Designing an antibody against a Bacteroidota response regulator

Target, a response regulator from Bacteroidota: MKTHEILLIDDDPMTNFINNTVIKSEFPNYSPVIFENGPDALAYIRENPKSFYLIFLDINMPVMDGWEFLETLSKDTSQYNLVIHILSSSLDSLDKRKADKSNLVTSFLTKPLKKDVLKELKLGL

Starting antibody Fv: VH: QVQLVQSGAEVKKPGASVKVSCKASGYTFTDDYMSWVRQAPGQGLEWMGVIWGDGFAVYAQKLQGRVTMTTDTSTSTAYMELRSLRSDDTAVYYCARFYSKADSVWGQGTTVTVSS VL: DIQMTQSPSSLSASVGDRVTITCRASEDVKYYLSWYQQKPGKAPKLLIYAADNLETGVPSRFSGSGSGTDFTLTISSLQPEDFATYYCQQTRKGITFGQGTKLEIK

Here is the predicted structure of the unmutated complex.
């Protein structure tokens, strides 16, 4: 139930920098782990499958986009402990509908992550 | 085409404040971020911070407490205010957009001179 | 904070020379490194992004290489218009510029 780690998954380093700053401001006991791509984040989760993860996930990434990341996790045989929020540059209706249909996605948010949004998400932190 | 147009030169005394504007065009202002960079005479470039078009800002640590960045979405304009000016704040101040895989766009610069 | 150290601080060279400027990051910035040219009284101009990608409209005599912590800007045959100051910039963790390299043409 209590989050062990916060993961930021976005190929844009400035977005990761901003989101990290907001999270540290609101949750100073956490140091988010940053991934610039899906494969590295996936490998990290697979190495520590029993950890409780809070994940902020970008959709539009090269090589493995956010949807492919989610699909890959859903096919793993391990039972992960995940709370996943998608971060998007805009509220595209097709992406929102796709997020609403996913078993793994808790919410669909806009970039950048803001203090008010963090307070409203009722995170297990 | 993306353009950033800054306000004109300023002359200030130590202890005063300065507010520089940067009017943006050619992109969706609220969906992106913009940096402020300064350059003292004969010196290198110093990043001051970044602001999203909706007003959320992150500042360089050594300027924390003296700088405030804001936006006006109705005019697509970003602002940088520097308070408690010192003579070593004399610089050209730029607004700029940086991308990892695309053009950077810079404003023309605003000269701020701080002298007794 | 990631520190960016350029070498040399200044150099003089002749038209036609091959010029190399280096940039070292205090920690891994992967390929998130850009090179800028700045002439007096002008805003910086992007030359190279993502370590080795030439920006549109920049002459092919400019090239970038490196990854991680060590990066190089090369001008293969120096031209009179290349007189300028050159800066590296990392964008992986916030933004940090190198201190600059002033290139003077003999």
């Amino acid at each position: 139930m209590k989050t062990h780690e916060i993961l930021l998954i976005d190929d844009d380093p400035m977005t990761n920098f901003i989101n990290n700053t907001v999270i540290k401001s609101e949750f100073p006991n956490y140091s988010p782990v940053i991934f610039e791509n899906g494969p590295d984040a996936l490998a990290y989760i697979r190495e520590n499958p029993k950890s409780f993860y809070l994940i902020f996930l970008d959709i539009n990434m090269p090589v493995m986009d956010g949807w492919e990341f989610l699909e890959t996790l859903s096919k793993d045989t391990s039972q992960y402990n995940l709370v996943i929020h998608i971060l998007s540059s805009s509220l595209d209706s097709l992406d929102k509908r796709k997020a609403d249909k996913s078993n793994l996605v808790t919410s669909f948010l806009t970039k950048p992550l803001k203090k008010d949004v963090l307070k409203e998400l009722k995170l297990g932190l | 085409q993306v353009q950033l147009v800054q306000s004109g030169a300023e002359v200030k005394k130590p202890g005063a404040s300065v507010k520089v504007s940067c009017k943006a065009s050619g992109y969706t202002f609220t969906d992106d971020y913009m940096s402020w960079v300064r350059q003292a005479p004969g010196q290198g470039l110093e990043w001051m911070g970044v602001i999203w078009g909706d007003g959320f800002a992150v500042y360089a640590q050594k300027l924390q407490g003296r700088v405030t960045m804001t936006t006006d979405t109705s005019t697509s304009t970003a602002y940088m205010e520097l308070r408690s000016l010192r003579s070593d704040d004399t610089a050209v101040y730029y607004c700029a957009r940086f991308y990892s895989k695309a053009d950077s766009v810079w404003g023309q610069g605003t000269t701020v001179t701080v002298s007794s | 904070d990631i520190q960016m150290t350029q070498s040399p601080s200044s150099l003089s060279a002749s038209v036609g020379d091959r010029v190399t400027i280096t940039c070292r990051a205090s920690e891994d910035v992967k390929y998130y490194l850009s090179w800028y040219q700045q002439k007096p009284g002008k805003a910086p101009k992007l030359l190279i992004y993502a370590a080795d990608n030439l920006e549109t409209g920049v002459p092919s005599r400019f090239s970038g290489s490196g990854s991680g912590t060590d990066f190089t800007l090369t001008i293969s045959s120096l031209q009179p218009e290349d007189f300028a100051t050159y800066y590296c910039q990392q964008t992986r963790k916030g933004i940090t510029f190198g201190q600059g390299t002033k290139l003077e043409i003999k």

The site combines helical target residues (Pro13, Met14, Thr15, Phe17, Ile18, Thr21) with loops carrying acidic Asp11, Asp12 and Glu36, as well as Ser89, Lys111, Pro112 and Lys114. Antibody residues are marked HC (heavy chain) or LC (light chain) and numbered sequentially along each chain; unmarked residues are the target's. Every structure and outcome here is computed, and none comes from an assay. Each variant is made from, and compared with, the best design so far, called the reference.

1. Q: HC Tyr33 in CDR-H1 hydrogen-bonds to Asp12 and packs against Asp12 and Met14. LC Tyr32 in CDR-L1 rests on Pro13 and Glu36. How does predicted affinity respond to mutating HC tyrosine 33 to phenylalanine and LC tyrosine 32 to arginine? A: It falls sharply, and the antibody cannot be placed reliably. One mutation removes a hydroxyl and the other an aromatic ring; either could be responsible.

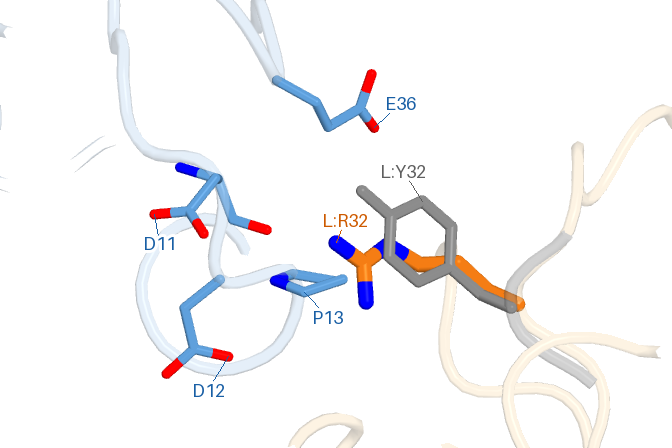
LC tyrosine 32 to arginine, overlaid on the reference pose near Asp11, Asp12, Pro13 and Glu36, with the old side chain gray, the new one orange and target residues blue. Dashes in these pictures mark polar contacts in a single prediction; the description keeps to bonds found in a majority of the models.

2. Q: HC Asp54 in CDR-H2 forms a salt bridge with Lys114. Would a variant changing HC aspartate 54 to glutamine outbind the reference? A: Probably not; they are predicted to be about even. The neutral glutamine only grazes Lys114, suggesting that the salt bridge contributes little.

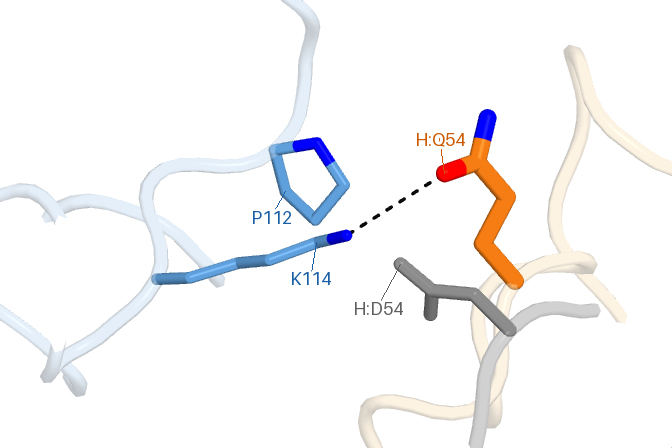
HC aspartate 54 to glutamine, with Pro112 and Lys114.

3. Q: HC Asp54 pairs with Lys114, and LC Lys30 in CDR-L1 with Glu36. Do HC aspartate 54 to proline and LC lysine 30 to arginine make the binder less sticky? A: No, it is predicted to be about equally sticky. The proline makes no lasting target contact, while the arginine keeps the salt bridge and packs against Glu36. Either basic side chain appears to serve there.

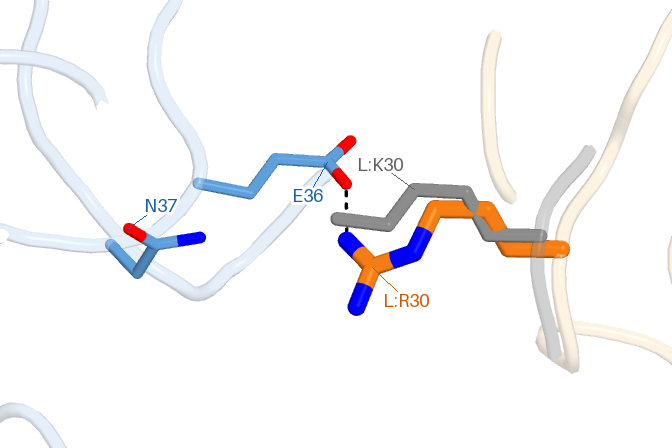
LC lysine 30 to arginine, with Glu36 and Asn37.

4. Q: HC Val50 in CDR-H2 packs against Met14 and Ile18, and LC Gly94 in CDR-L3 brushes Met14 and Phe17. Do HC valine 50 to tryptophan and LC glycine 94 to lysine make the binder stickier? A: No, it is predicted to be far less sticky, with no dependable pose. Both mutations add bulk facing the helix, so crowding by either is plausible.

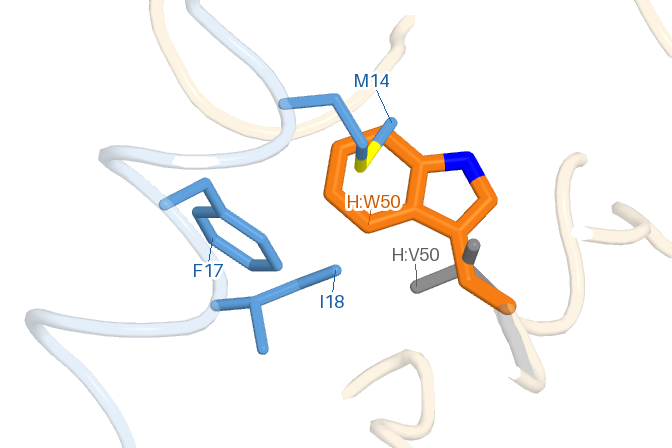
HC valine 50 to tryptophan, overlaid on the reference pose near Met14, Phe17 and Ile18.

5. Q: HC Tyr33 contacts Asp12 and Met14, while HC Phe56 in CDR-H2 lies against Val22 and Pro112. HC tyrosine 33 to arginine with HC phenylalanine 56 to leucine: keep or toss? A: Toss; predicted binding worsens greatly and the pose is uncertain. Arginine could pair with Asp12 but may suit greasy Met14 poorly. The leucine's share is unknown.

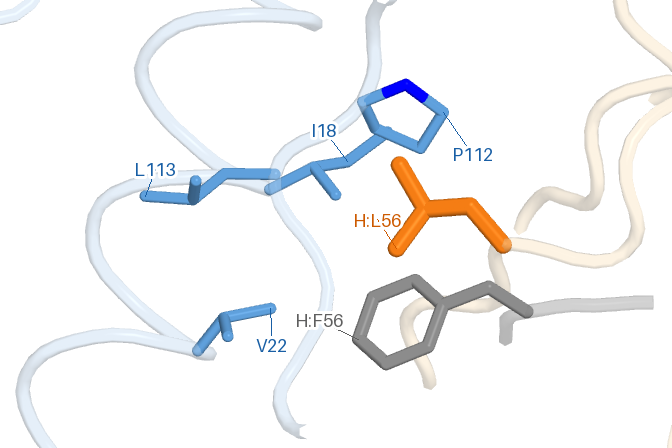
HC phenylalanine 56 to leucine, overlaid on the reference pose near Ile18, Val22, Pro112 and Leu113.

6. Q: HC Phe56 touches Val22 and Pro112, and LC Tyr32 touches Pro13 and Glu36. What happens to predicted affinity with HC phenylalanine 56 to tryptophan and LC tyrosine 32 to phenylalanine? A: It falls, and no trustworthy pose emerges. Both positions stay aromatic, so the larger ring, the missing hydroxyl or both may be at fault.

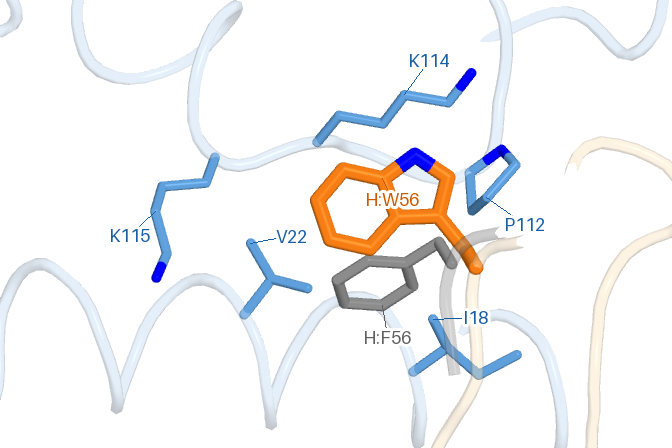
HC phenylalanine 56 to tryptophan, with Ile18, Val22, Pro112, Lys114 and Lys115.

7. Q: HC Asp31 in CDR-H1 just reaches Ser89, and LC Gly94 skims Met14 and Phe17. Would HC aspartate 31 to serine plus LC glycine 94 to aspartate beat the reference? A: Probably not; it is predicted to fall far short, without a settled pose. Such light contacts explain little, though a charge beside hydrophobic residues could be costly.

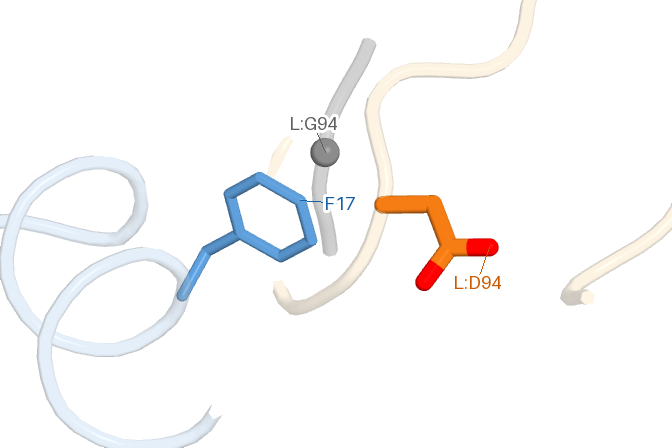
LC glycine 94 to aspartate, with Phe17.

8. Q: HC Tyr33 hydrogen-bonds to Asp12 and leans on Met14. Does HC tyrosine 33 to leucine alone make the binder less sticky? A: Yes, much less in the prediction, and its placement is unclear. Phenylalanine, arginine and leucine all lack tyrosine's combination of a flat ring and a hydroxyl, which this partly polar, partly greasy spot seems to favor.

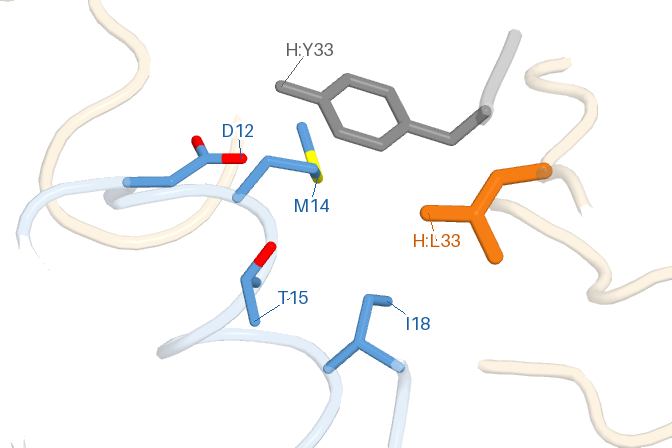
HC tyrosine 33 to leucine, with Asp12, Met14, Thr15 and Ile18.

9. Q: LC Tyr32 covers Pro13 and Glu36, while LC Gly94 lightly meets Met14 and Phe17. Do LC tyrosine 32 to arginine and LC glycine 94 to serine make the binder stickier? A: No, it is modelled as far less sticky, with no convincing pose. Any attraction between arginine and Glu36 apparently fails to offset the lost ring, the lost glycine or both.

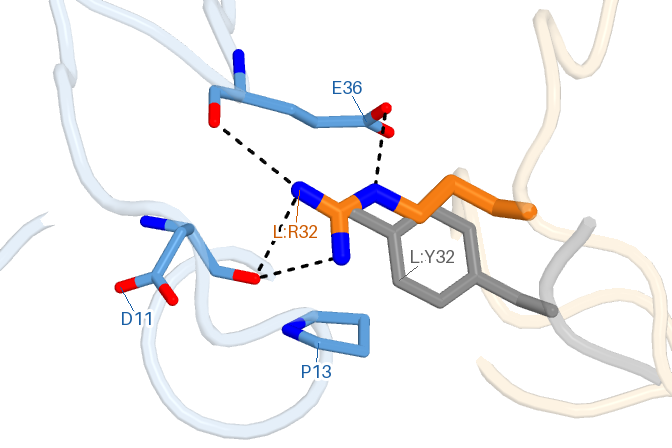
LC tyrosine 32 to arginine, with Asp11, Pro13 and Glu36.

10. Q: Now only LC Tyr32, the partner of Pro13 and Glu36, changes. LC tyrosine 32 to serine: keep or toss? A: Toss; predicted binding is much worse and the pose unresolved. Serine has a hydroxyl but probably lacks the reach and surface to cover Pro13.

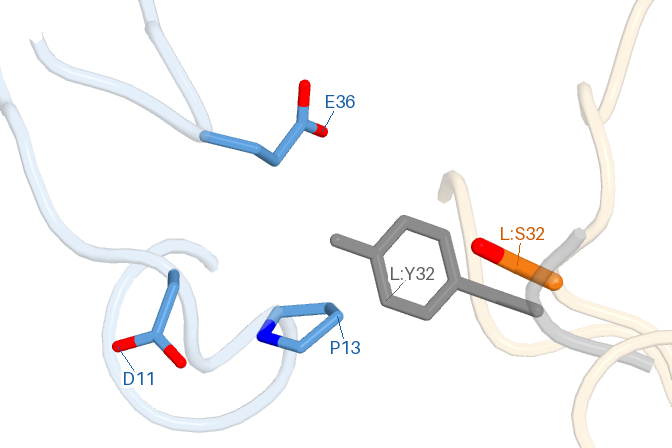
LC tyrosine 32 to serine, overlaid on the reference pose near Asp11, Pro13 and Glu36.

11. Q: LC Tyr32 packs against Pro13 and Glu36, and LC Gly94 borders Met14 and Phe17. Where does predicted affinity go with LC tyrosine 32 to glycine and LC glycine 94 to threonine? A: Steeply down, with no reliable placement. Losing the ring could be enough, as the LC Ser32 variant suggests, so the threonine's effect remains unknown.

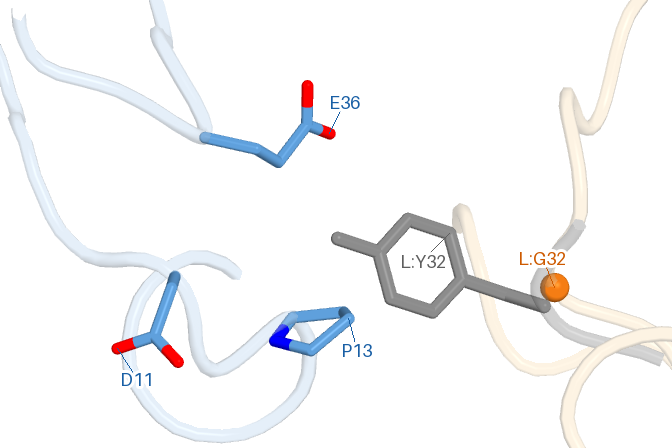
LC tyrosine 32 to glycine, overlaid on the reference pose near Asp11, Pro13 and Glu36.

12. Q: LC Thr91 in CDR-L3 makes only glancing contact with Pro13 and Met14. Would LC threonine 91 to tyrosine outbind the reference? A: Most likely, yes; predicted binding improves. The tyrosine packs against Pro13, probably because its broad ring reaches surface that threonine cannot. This variant becomes the reference.

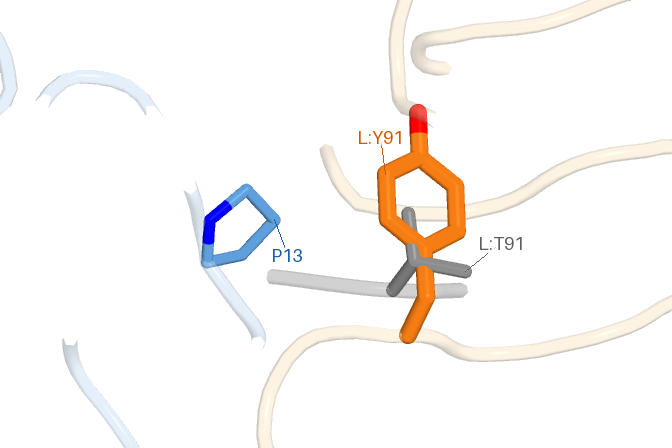
LC threonine 91 to tyrosine, with Pro13.

13. Q: In this reference, LC Tyr32 packs against Pro13 and Glu36 and also hydrogen-bonds to Glu36. Does LC tyrosine 32 to histidine make the binder less sticky? A: Yes, it is predicted to be less sticky. Histidine keeps the same packing partners and the hydrogen bond, so contacts do not explain the loss. Its smaller, more polar ring may fit less well.

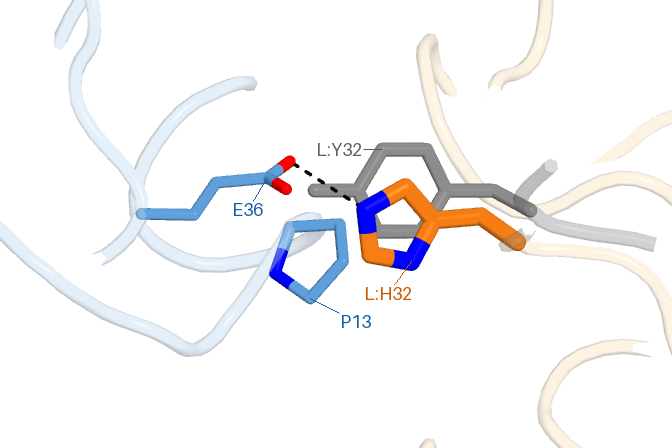
LC tyrosine 32 to histidine, with Pro13 and Glu36.

14. Q: HC Phe56 now lies against Pro112 and Lys114, and HC Tyr99 in CDR-H3 against Asp12. Do HC phenylalanine 56 to alanine and HC tyrosine 99 to histidine make the binder stickier? A: Yes, it is predicted to be stickier. The alanine still touches Pro112, while the histidine has no persistent target contact. Elsewhere, HC Tyr33 gains packing with Ile18, framework HC Trp47 with Phe17, and HC Trp52 with Thr15. Less bulk may let the heavy chain settle against the helix, though neither mutation can be credited alone. Both join LC Tyr91 in the new reference.

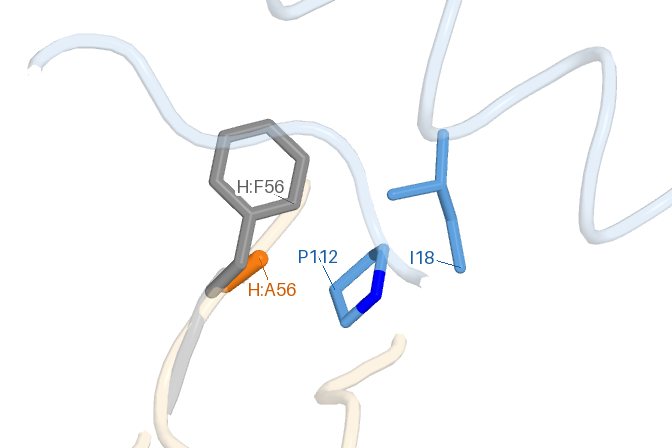
HC phenylalanine 56 to alanine, with Ile18 and Pro112, and the old binder overlaid on the new pose.

15. Q: HC Trp52 in CDR-H2 spans Thr15, Ile18, Lys111 and Pro112. HC tryptophan 52 to alanine: keep or toss? A: Either; predicted binding is about the same, so the reference stays. Alanine retains only Pro112, and the salt bridge from HC Asp54 to Lys114 disappears. HC Tyr33 leaves Asp12, hydrogen-bonds to Thr15 and packs against Thr15 and Pro112, which may make up for the missing tryptophan.

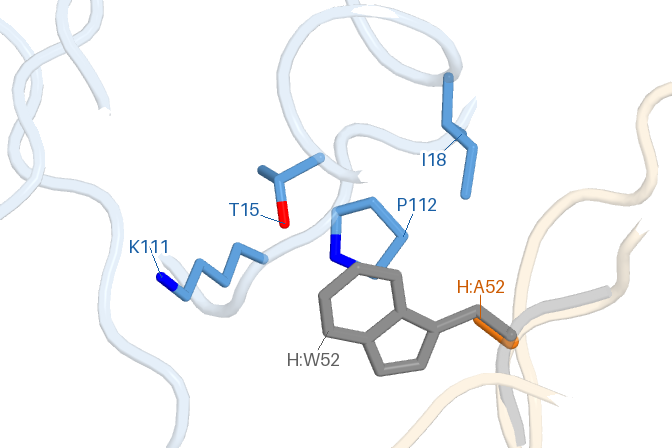
HC tryptophan 52 to alanine, with Thr15, Ile18, Lys111 and Pro112.

16. Q: LC Tyr32 sits against Pro13 and Glu36. How does predicted affinity respond to LC tyrosine 32 to glutamate? A: It falls. Glutamate still touches Pro13 but brings a negative charge close to Glu36, so repulsion probably compounds the loss of the ring. LC Lys30 loses its salt bridge to Glu36, HC Tyr33 its packing with Ile18, and HC Trp52 its packing with Thr15.

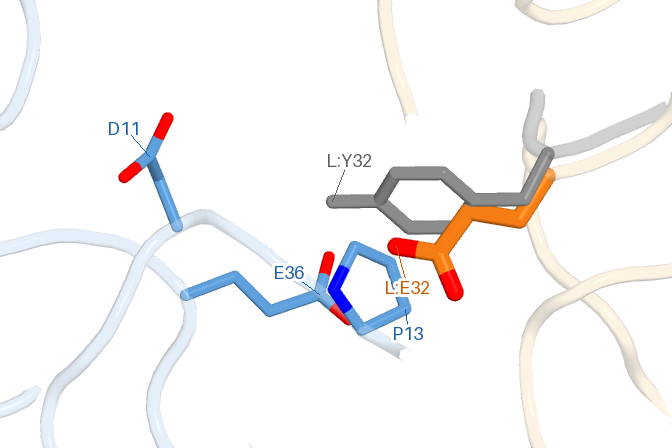
LC tyrosine 32 to glutamate, with Asp11, Pro13 and Glu36.

The best design is variant 14, carrying LC Tyr91, HC Ala56 and HC His99. It is predicted to bind far better than the starting antibody, and its modelled interface is moderately confident.

Final sequence: VH: QVQLVQSGAEVKKPGASVKVSCKASGYTFTDDYMSWVRQAPGQGLEWMGVIWGDGAAVYAQKLQGRVTMTTDTSTSTAYMELRSLRSDDTAVYYCARFHSKADSVWGQGTTVTVSS VL: DIQMTQSPSSLSASVGDRVTITCRASEDVKYYLSWYQQKPGKAPKLLIYAADNLETGVPSRFSGSGSGTDFTLTISSLQPEDFATYYCQQYRKGITFGQGTKLEIK

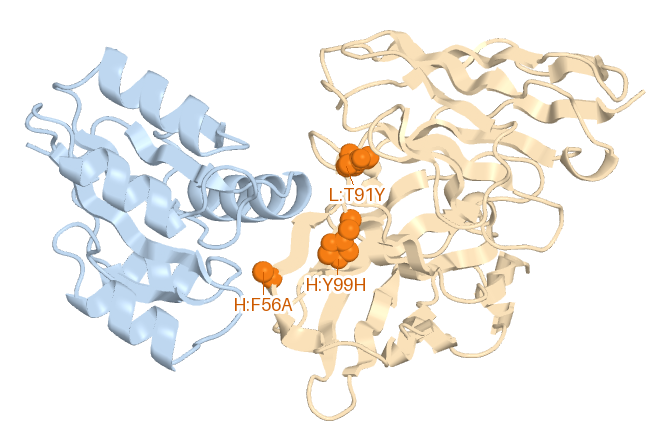
The final complex, with the target pale blue, the binder pale orange and side chains that differ from the start as orange spheres.

What does this target want? The predictions favor tyrosines at HC 33, beside Asp12 and Met14, and at LC 32, over Pro13 and Glu36; every variant replacing either fares worse. They also favor tyrosine over threonine at LC 91, near Pro13. Hydrophobic HC Trp47, HC Val50, HC Val58 and LC Ile95 cover the helical patch of Met14, Phe17 and Ile18, while basic LC Lys30 and LC Arg92 pair with Glu36.

Alanine at HC 56 with histidine at HC 99 is favored as a pair. The large ring at HC 52 and the salt bridge from HC 54 each appear dispensable. The predictions argue against a small or acidic side chain at LC 32. They also suggest caution about enlarging HC Val50 or replacing LC Gly94, although those mutations are only ever tested alongside others.